The target is a DUF3168 domain-containing protein from Burkholderiaceae, or possibly one domain of it: MTEADLFAILDSAMPGRVFTPIAPKGTVEPYVIYQDVTVLPTNTMCGYAWLDQCHWQIDSYARTKGEARANMELVKQALHAADPQPTVENEQSLYEVETRLCRRMVQVITWDSTGKVTA

The starting design is a minibinder of 75 residues: SRLSPAQTFAIRIALIRAAFGDDDDGEQYVDDYMAIIFSTVAEAKKNGQTDVDEIIAEGKRRIQEAKDRFAAENN

Predicted complex (target, then binder):
Amino acid sequence: MTEADLFAILDSAMPGRVFTPIAPKGTVEPYVIYQDVTVLPTNTMCGYAWLDQCHWQIDSYARTKGEARANMELVKQALHAADPQPTVENEQSLYEVETRLCRRMVQVITWDSTGKVTA
Amino acid sequence: SRLSPAQTFAIRIALIRAAFGDDDDGEQYVDDYMAIIFSTVAEAKKNGQTDVDEIIAEGKRRIQEAKDRFAAENN
């Protein structure tokens, strides 16, 4: 799964409301932010498996905690429907002081094939 | 389904606002409200409904009925 694939999934859940790594100034809630956190190469007993484990942070922003969480449920529904299905974990409720918005965060793990291309 | 993705999103956001927009304890019943929201949209799609305002009105009615039931159960 590529970043473009991830964007398409998120945009299907919240059309026109997905941004990375920040929302443009003046963006009106609700919206979703995603950003890459870490890429981990996958190793086996026989060495590198040509598959990168990609870690993403996805944030749902809204005026209330309930809205931020509910909008994240829309996002999760879209992620669970994907093939291959991303792993969703580490869900947290946060508050962003600068924007005065409620923030619901999840970490998502995707797998990106680096396959036949060694460069 | 005859609803567009934009219409589906508009319905879902309107119903999320009804369930959670100004609520103090809506988060306690997130699974219950999301089930209502998803089923309202799914039934609308199955039945070929395209009147967004009518779908929203029915969803709001179901959400309010659930809120009243939860309030009664917690007394």

The site centres on a target helix running through Lys65, Gly66, Glu67, Arg69, Ala70, Glu73, Leu74 and Gln77, with a loop patch around Met14, Pro15 and Arg17 beside it. The binder meets this surface with two helices and the loop between them. All structures and binding effects described here are computed, and none has been measured. Each step alters the working design, meaning the best sequence up to that point.

## Step 1: Phe9 and Phe20

Two swaps come together on the binder's first helix, Phe9 to Asn and Phe20 to Arg. Phe9 rests on the target's Met14, Pro15 and Arg17, while Phe20 covers Gly66, Glu67 and Ala70 and makes a backbone hydrogen bond to Thr64. With this pair, the binder is predicted to end up binding far worse. No reliable bound arrangement emerges, and the starting design stays. Losing aromatic packing is a likely cause, though neither swap can be blamed individually.

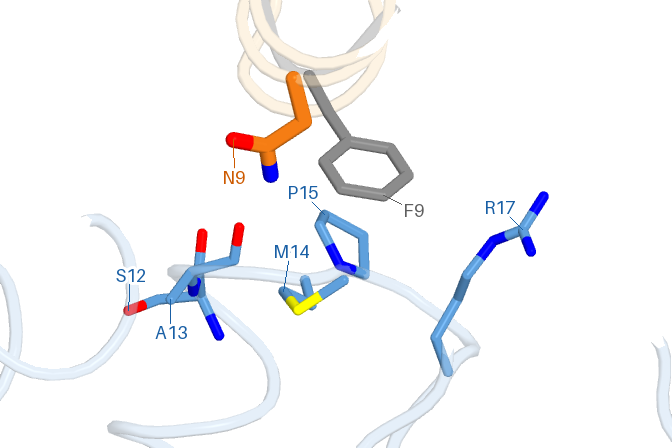
Phe9 to Asn, laid onto the earlier design's pose near target Met14, Pro15 and Arg17, with the old side chain gray, the new one orange and target residues blue. In every panel, a dashed line is a polar contact in that particular model; a bond that most other predictions lack is treated as absent in the text.

## Step 2: Met34

Met34 to Gln changes a residue on the binder's second helix that lies against the target's Ala70 and Glu73. Under this swap, predicted affinity goes down sharply. The binder cannot be placed with confidence, so Met stays. Gln is similar in size, which suggests that the trouble lies in pressing a polar amide against the methyl group of Ala70.

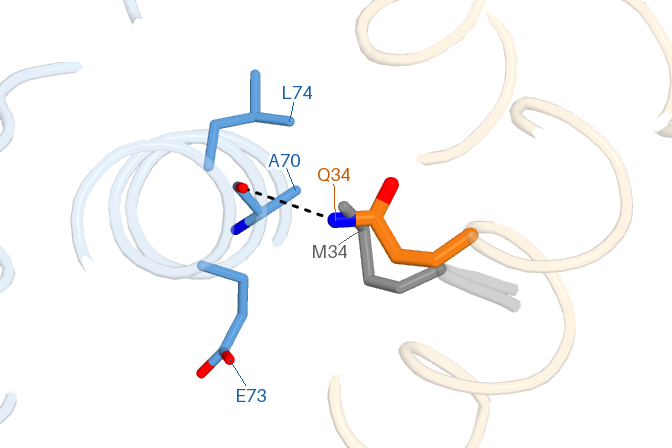
Met34 to Gln, beside target Ala70, Glu73 and Leu74.

## Step 3: Phe38

Phe38 to Tyr adds a hydroxyl to a second-helix ring that contacts the target's Leu74 and Gln77. The computed outcome for engagement of the target is essentially no change. Tyr keeps that packing and adds a hydrogen bond to Gln77, which may only replace bonds otherwise made with water. The working design retains Phe.

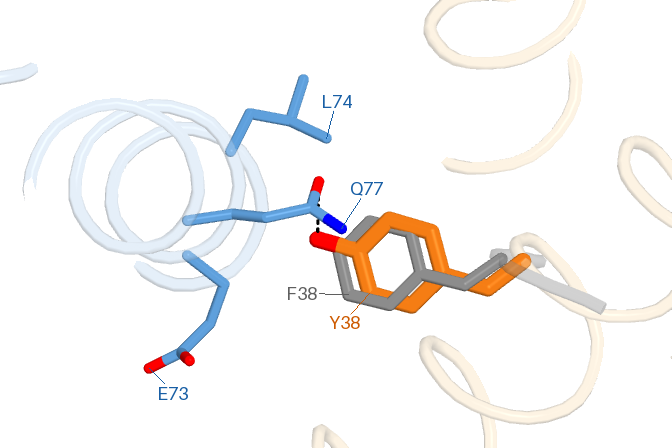
Phe38 to Tyr, with target Glu73, Leu74 and Gln77.

## Step 4: Phe9 and Phe38

This step combines Phe9 to Tyr, at the target's Met14, Pro15 and Arg17, with Phe38 to Val, at its Leu74 and Gln77. The modelled binder ends up binding much worse. It has no dependable position on the target, and both swaps are dropped. Val may be too short to replace the ring, or the new hydroxyl may fit the loop patch poorly; the pair cannot separate these explanations.

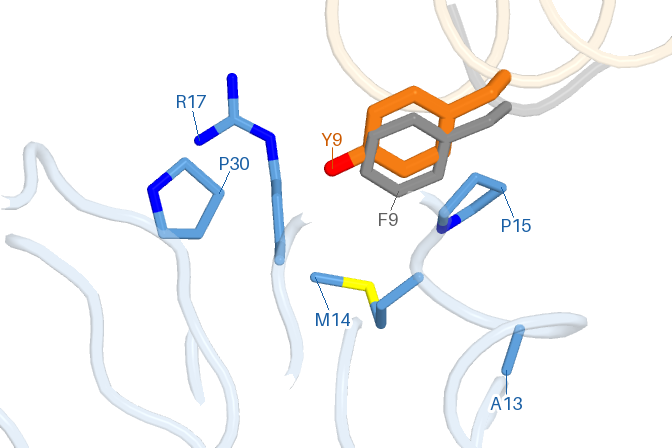
Phe9 to Tyr, near target Met14, Pro15, Arg17 and Pro30.

## Step 5: Ile16

Ile16 to Phe enlarges a first-helix residue seated among the target's Glu67, Ala70 and Leu74. Under this swap, affinity is expected to fall steeply. The binding geometry becomes uncertain, and Ile stays. Since Phe is also hydrophobic, shape is the probable issue: a rigid ring may not fit between the binder and the target helix.

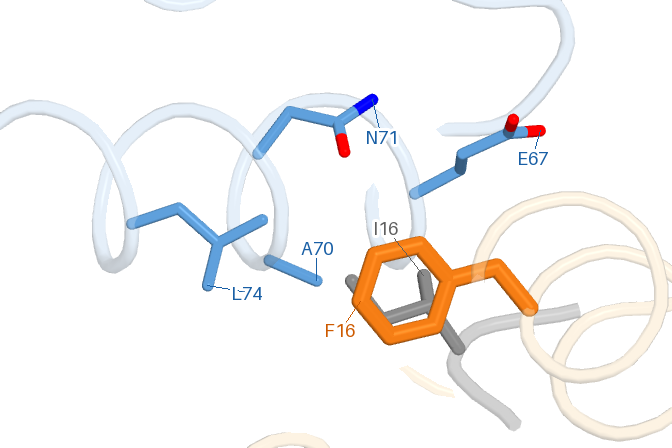
Ile16 to Phe, among target Glu67, Ala70, Asn71 and Leu74.

## Step 6: Val30

Val30 to Lys puts a positive charge on the second helix, where Val leans on the target's Arg69. The predicted outcome for engagement is no real change. Lys still packs against Arg69, despite bringing a like charge close. Its hydrocarbon stem may stand in for Val while water screens the tip. The swap is not carried forward.

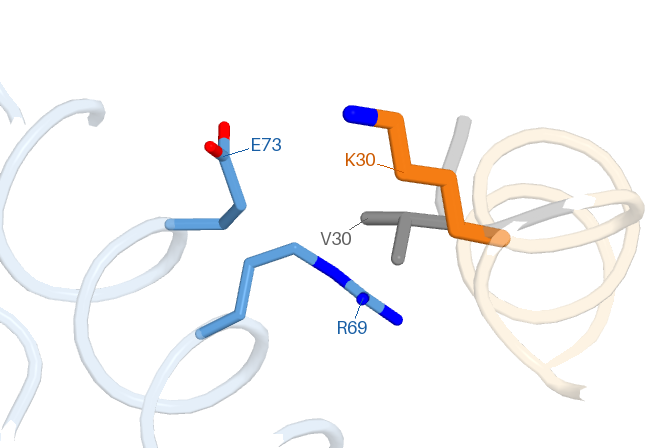
Val30 to Lys, next to target Arg69 and Glu73.

## Step 7: Ile16 and Phe38

Ile16 to Leu is paired with Phe38 to Leu. Beforehand, Ile16 touches the target's Glu67, Ala70 and Leu74, and Phe38 touches Leu74 and Gln77. As for this pair, the binder is predicted to end up binding worse, and neither swap is kept.

Leu16 no longer reaches target Leu74, and Leu38 misses Gln77. The binder's Phe20 also loses its hydrogen bond to Thr64 and its contact with Ala70. New hydrogen bonds run from binder Arg12 to the backbone of target Ala13 and from binder Glu27 to target Ser93, while binder Arg17 comes near the like-charged target Arg63. These scattered changes suggest that the binder settles differently and fits less snugly.

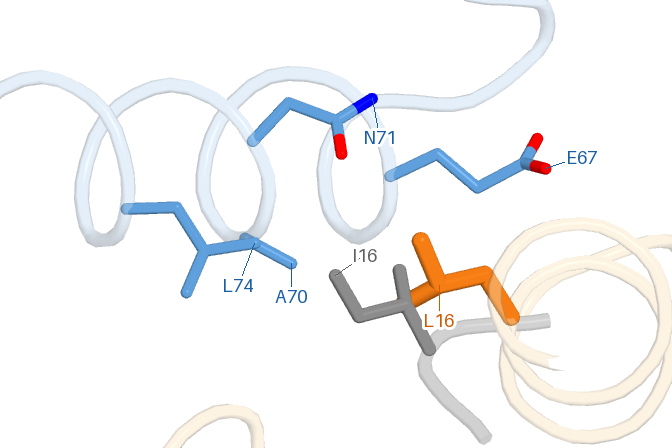
Ile16 to Leu, with target Glu67, Ala70, Asn71 and Leu74.

## Step 8: Serine at positions 16 and 38

Ile16 to Ser and Phe38 to Ser replace the same binder residues, which share contact with the target's Leu74. Under these swaps, computed affinity goes down by a wide margin. No convincing complex forms, and the working design is unchanged. Small polar side chains probably leave Leu74 poorly covered, although each swap's share is unknown.

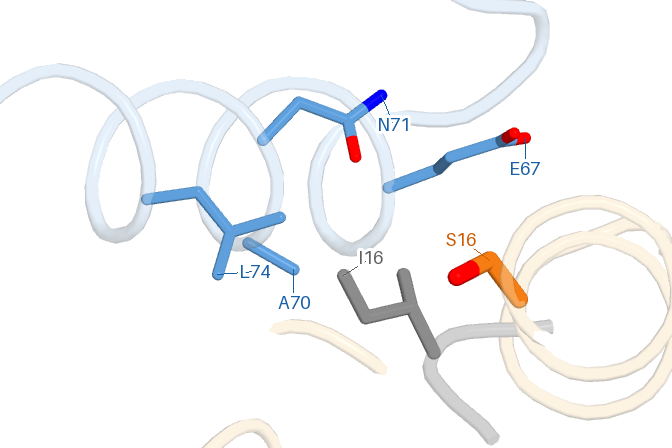
Ile16 to Ser, near target Glu67, Ala70, Asn71 and Leu74.

## Step 9: Glu27

Glu27 to Asp shortens an acidic residue in the binder's loop. Glu forms salt bridges with the target's Lys65, Arg69 and Arg104 and also lies against Arg69. The predicted outcome for engagement is a large improvement, and Asp27 enters the working design.

Asp bridges to Arg69 and Arg104 and packs against Lys65 and Arg69. It may sit more comfortably in this basic patch than the more flexible Glu, but the contacts alone do not explain so large a gain.

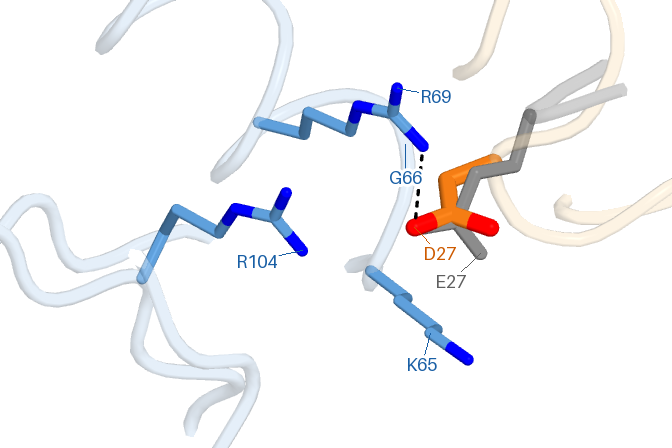
Glu27 to Asp, beside target Lys65, Arg69 and Arg104.

## Step 10: A ring at position 30

Val30 to Phe enlarges a binder side chain whose only target partner is Arg69. With this swap, the binder is expected to end up binding better, and Phe30 is carried forward. The ring spans the target's Arg69, Ala70 and Glu73. Meanwhile binder Asp27 gives up its packing on Lys65 and Arg69 and its salt bridge to Arg104, so broader coverage of the helix appears to outweigh those losses.

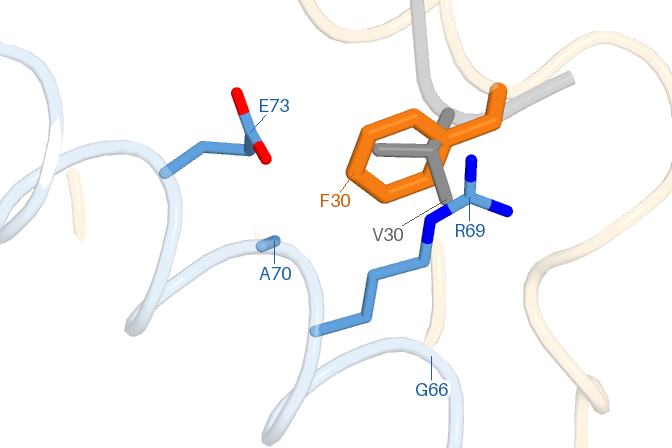
Val30 to Phe, with target Gly66, Arg69, Ala70 and Glu73.

## Step 11: A charge at position 16

Ile16 to Arg introduces a long, basic side chain where Ile meets the target's Glu67, Ala70 and Leu74. Under this swap, modelled affinity drops heavily. There is no trustworthy bound structure, and Ile remains. Although Glu67 offers an opposite charge, the space probably suits a compact nonpolar group much better than a bulky charged one.

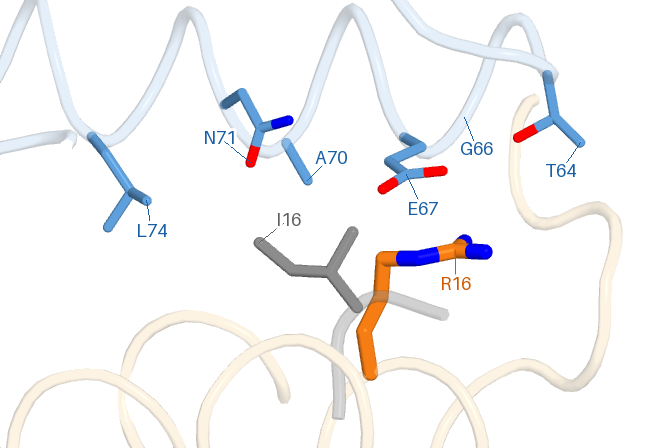
Ile16 to Arg, among target Glu67, Ala70, Asn71 and Leu74.

## Step 12: A branch at position 34

Met34 to Ile places a branched side chain where Met contacts the target's Ala70 and Glu73. The predicted outcome for engagement is little or no change. Ile keeps both partners, and binder Phe38 picks up contact with Glu73. Set beside the Gln result, this suggests that nonpolar character matters more here than exact shape. The working design keeps Met.

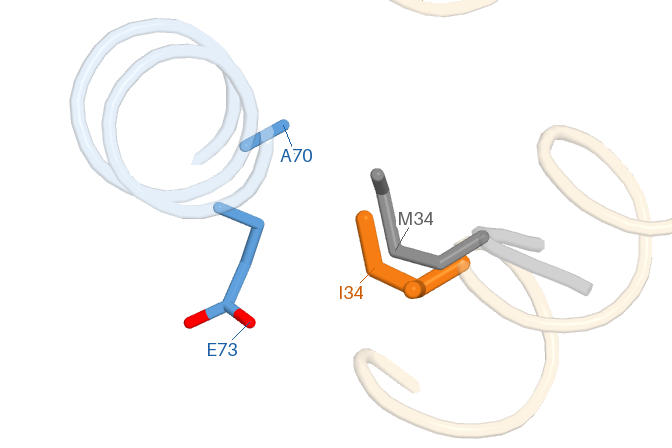
Met34 to Ile, beside target Ala70 and Glu73.

## Step 13: Phe30

Phe30 to Gln exchanges the ring lying across the target's Arg69, Ala70 and Glu73 for an amide. As for this swap, the binder is predicted to end up binding far worse. Gln touches only Arg69, which supports the idea that the ring's value lies in its reach over Ala70 and Glu73. Phe30 stays.

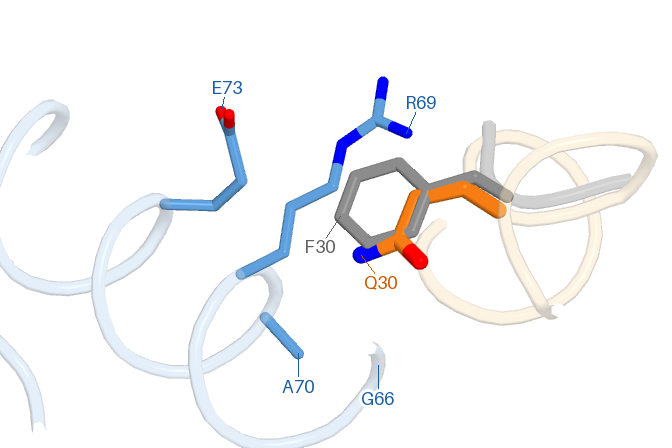
Phe30 to Gln, near target Gly66, Arg69, Ala70 and Glu73.

## Step 14: Alanine at position 34

Met34 to Ala trims the binder side chain facing the target's Ala70 and Glu73 to a methyl group. Under this swap, computed affinity goes down. Ala makes no consistent contact with the target, though binder Phe38 gains one with Glu73. The position seems to need enough nonpolar bulk to cross the gap, which Met and Ile both supply. Met is retained.

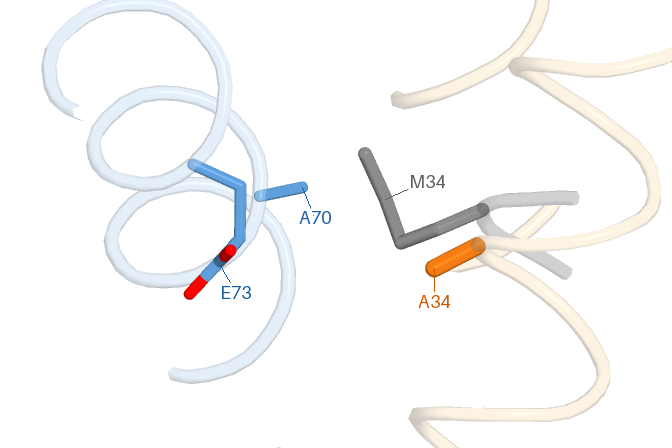
Met34 to Ala, with target Ala70 and Glu73.

## Step 15: Arg12 and Ile13

Arg12 to Asn and Ile13 to Leu change neighbours on the first helix. In the working design, Arg12 rests on the target's Leu74, while Ile13 only grazes Met14, Pro30 and Asn71. The predicted outcome for engagement is an improvement, and both swaps are adopted.

Asn12 keeps the Leu74 contact, and Leu13 settles against Pro30. Binder Phe9 gains contact with target Leu74 and binder Phe38 with target Glu73, while binder Arg17 loses its salt bridge to target Glu67. Closer packing plausibly accounts for the gain, but neither swap can take the credit alone.

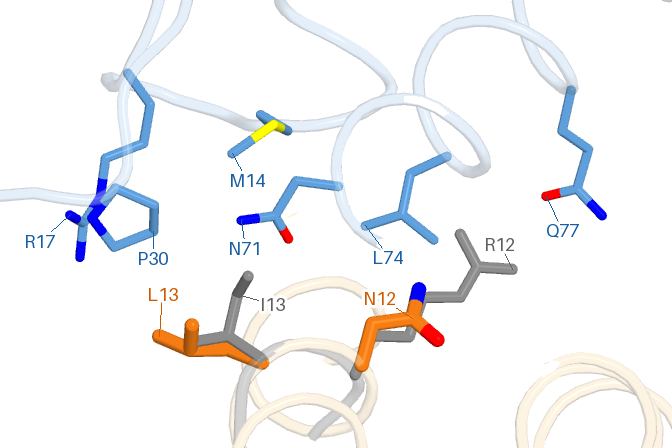
Arg12 to Asn and Ile13 to Leu, with target Met14, Pro30, Asn71 and Leu74.

## Step 16: Asp27

Asp27 to Tyr removes a charge from the binder's loop, where Asp now forms salt bridges with the target's Lys65 and Arg69. The modelled binder ends up binding about as well as before, so Asp stays.

Tyr lies along Lys65, Gly66 and Arg69 and hydrogen bonds to Arg69. Binder Asp23 gains contact with target Thr64, and binder Gly26 loses its backbone hydrogen bond to Arg69. The new contacts apparently offset the lost ones, so neither a negative charge nor a short side chain seems essential.

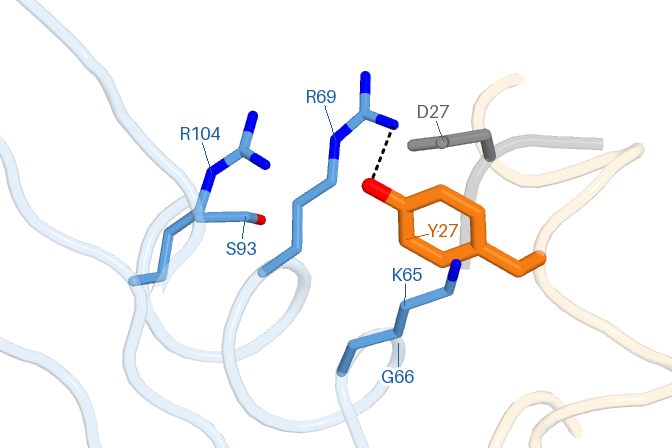
Asp27 to Tyr, beside target Lys65, Gly66, Arg69 and Arg104.

## Step 17: Asp23

Asp23 to Phe alters a binder loop residue that only brushes the target's Thr64. Under this swap, predicted affinity holds steady. Phe makes the same marginal contact, and binder Gly26 loses its backbone hydrogen bond to target Arg69. The ring probably finds little surface to cover at this edge of the site, and it is not kept.

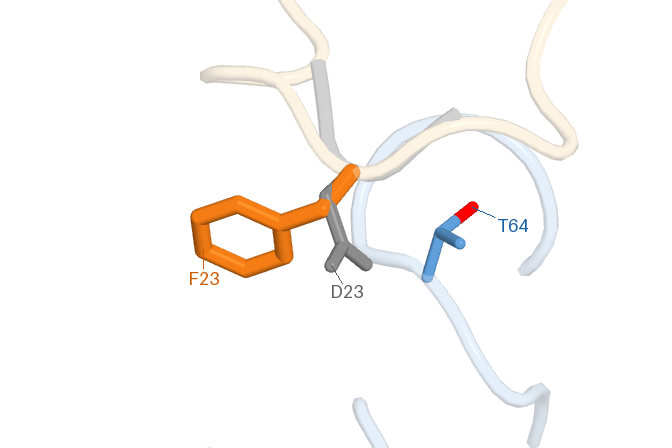
Asp23 to Phe, near target Thr64.

## Step 18: The binder's Arg17

Arg17 to Leu changes a first-helix residue that now makes only glancing contact with the target's Glu29, Pro30 and Glu67. The computed outcome for engagement is no appreciable change. Leu packs against Glu67, and the result suggests that a positive charge contributes little here despite the nearby acids. The working design keeps Arg.

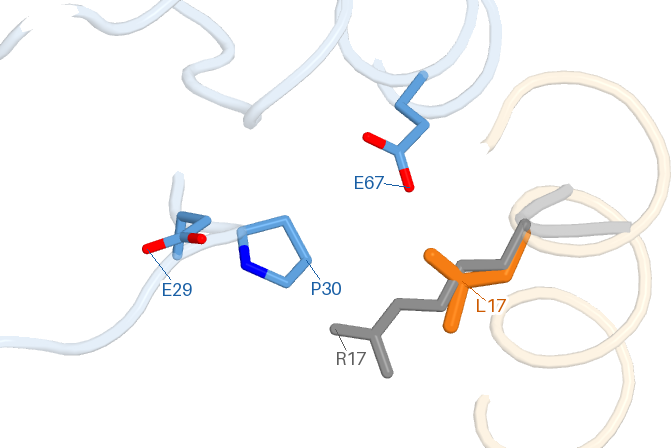
Binder Arg17 to Leu, with target Glu29, Pro30 and Glu67.

## The resulting design

The best design of the series is the one from step 15: SRLSPAQTFAINLALIRAAFGDDDDGDQYFDDYMAIIFSTVAEAKKNGQTDVDEIIAEGKRRIQEAKDRFAAENN

It carries Arg12 to Asn, Ile13 to Leu, Glu27 to Asp and Val30 to Phe. It is predicted to bind far better than the starting design, and its interface is modelled with confidence.

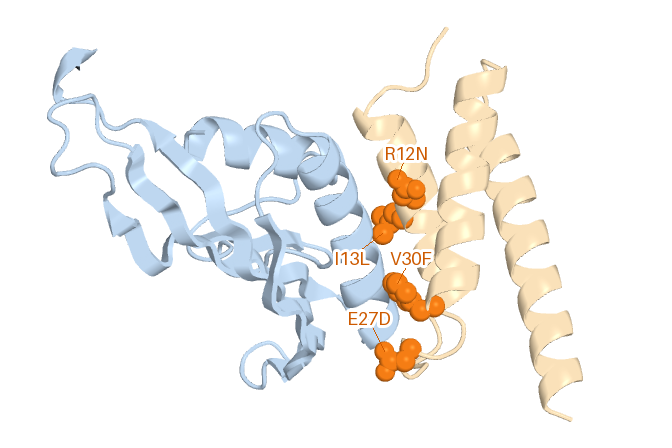
The whole final complex, with the target pale blue, the binder pale orange and the side chains that differ from the start as orange spheres.

## What this target wants

The predictions favor a well-fitted nonpolar face over the target's Ala70 and Leu74. On the binder, that means Ile at position 16, Phe at 30 reaching from target Arg69 to Glu73, Met or Ile at 34, and Phe or Tyr at 38. Phe9 covers the target's loop patch and Phe20 the start of its helix. Both look worth preserving, though they are changed only in paired swaps.

Facing the target's Lys65 and Arg69, the predictions strongly favor Asp over Glu at binder position 27, with Tyr about equal to Asp in the final background. Asn12 and Leu13 are favored as a pair, touching target Leu74 and Pro30. Binder positions 17 and 23 each tolerate the hydrophobic swap tried, without predicted benefit.

The predictions argue against Phe or Arg at position 16, Gln at 30 or 34, Ala at 34, and replacing Ile16 and Phe38 together with Leu or Ser. An added hydrogen bond or a nearby opposite charge is no assurance of better predicted binding, so the fit of the nonpolar face comes first.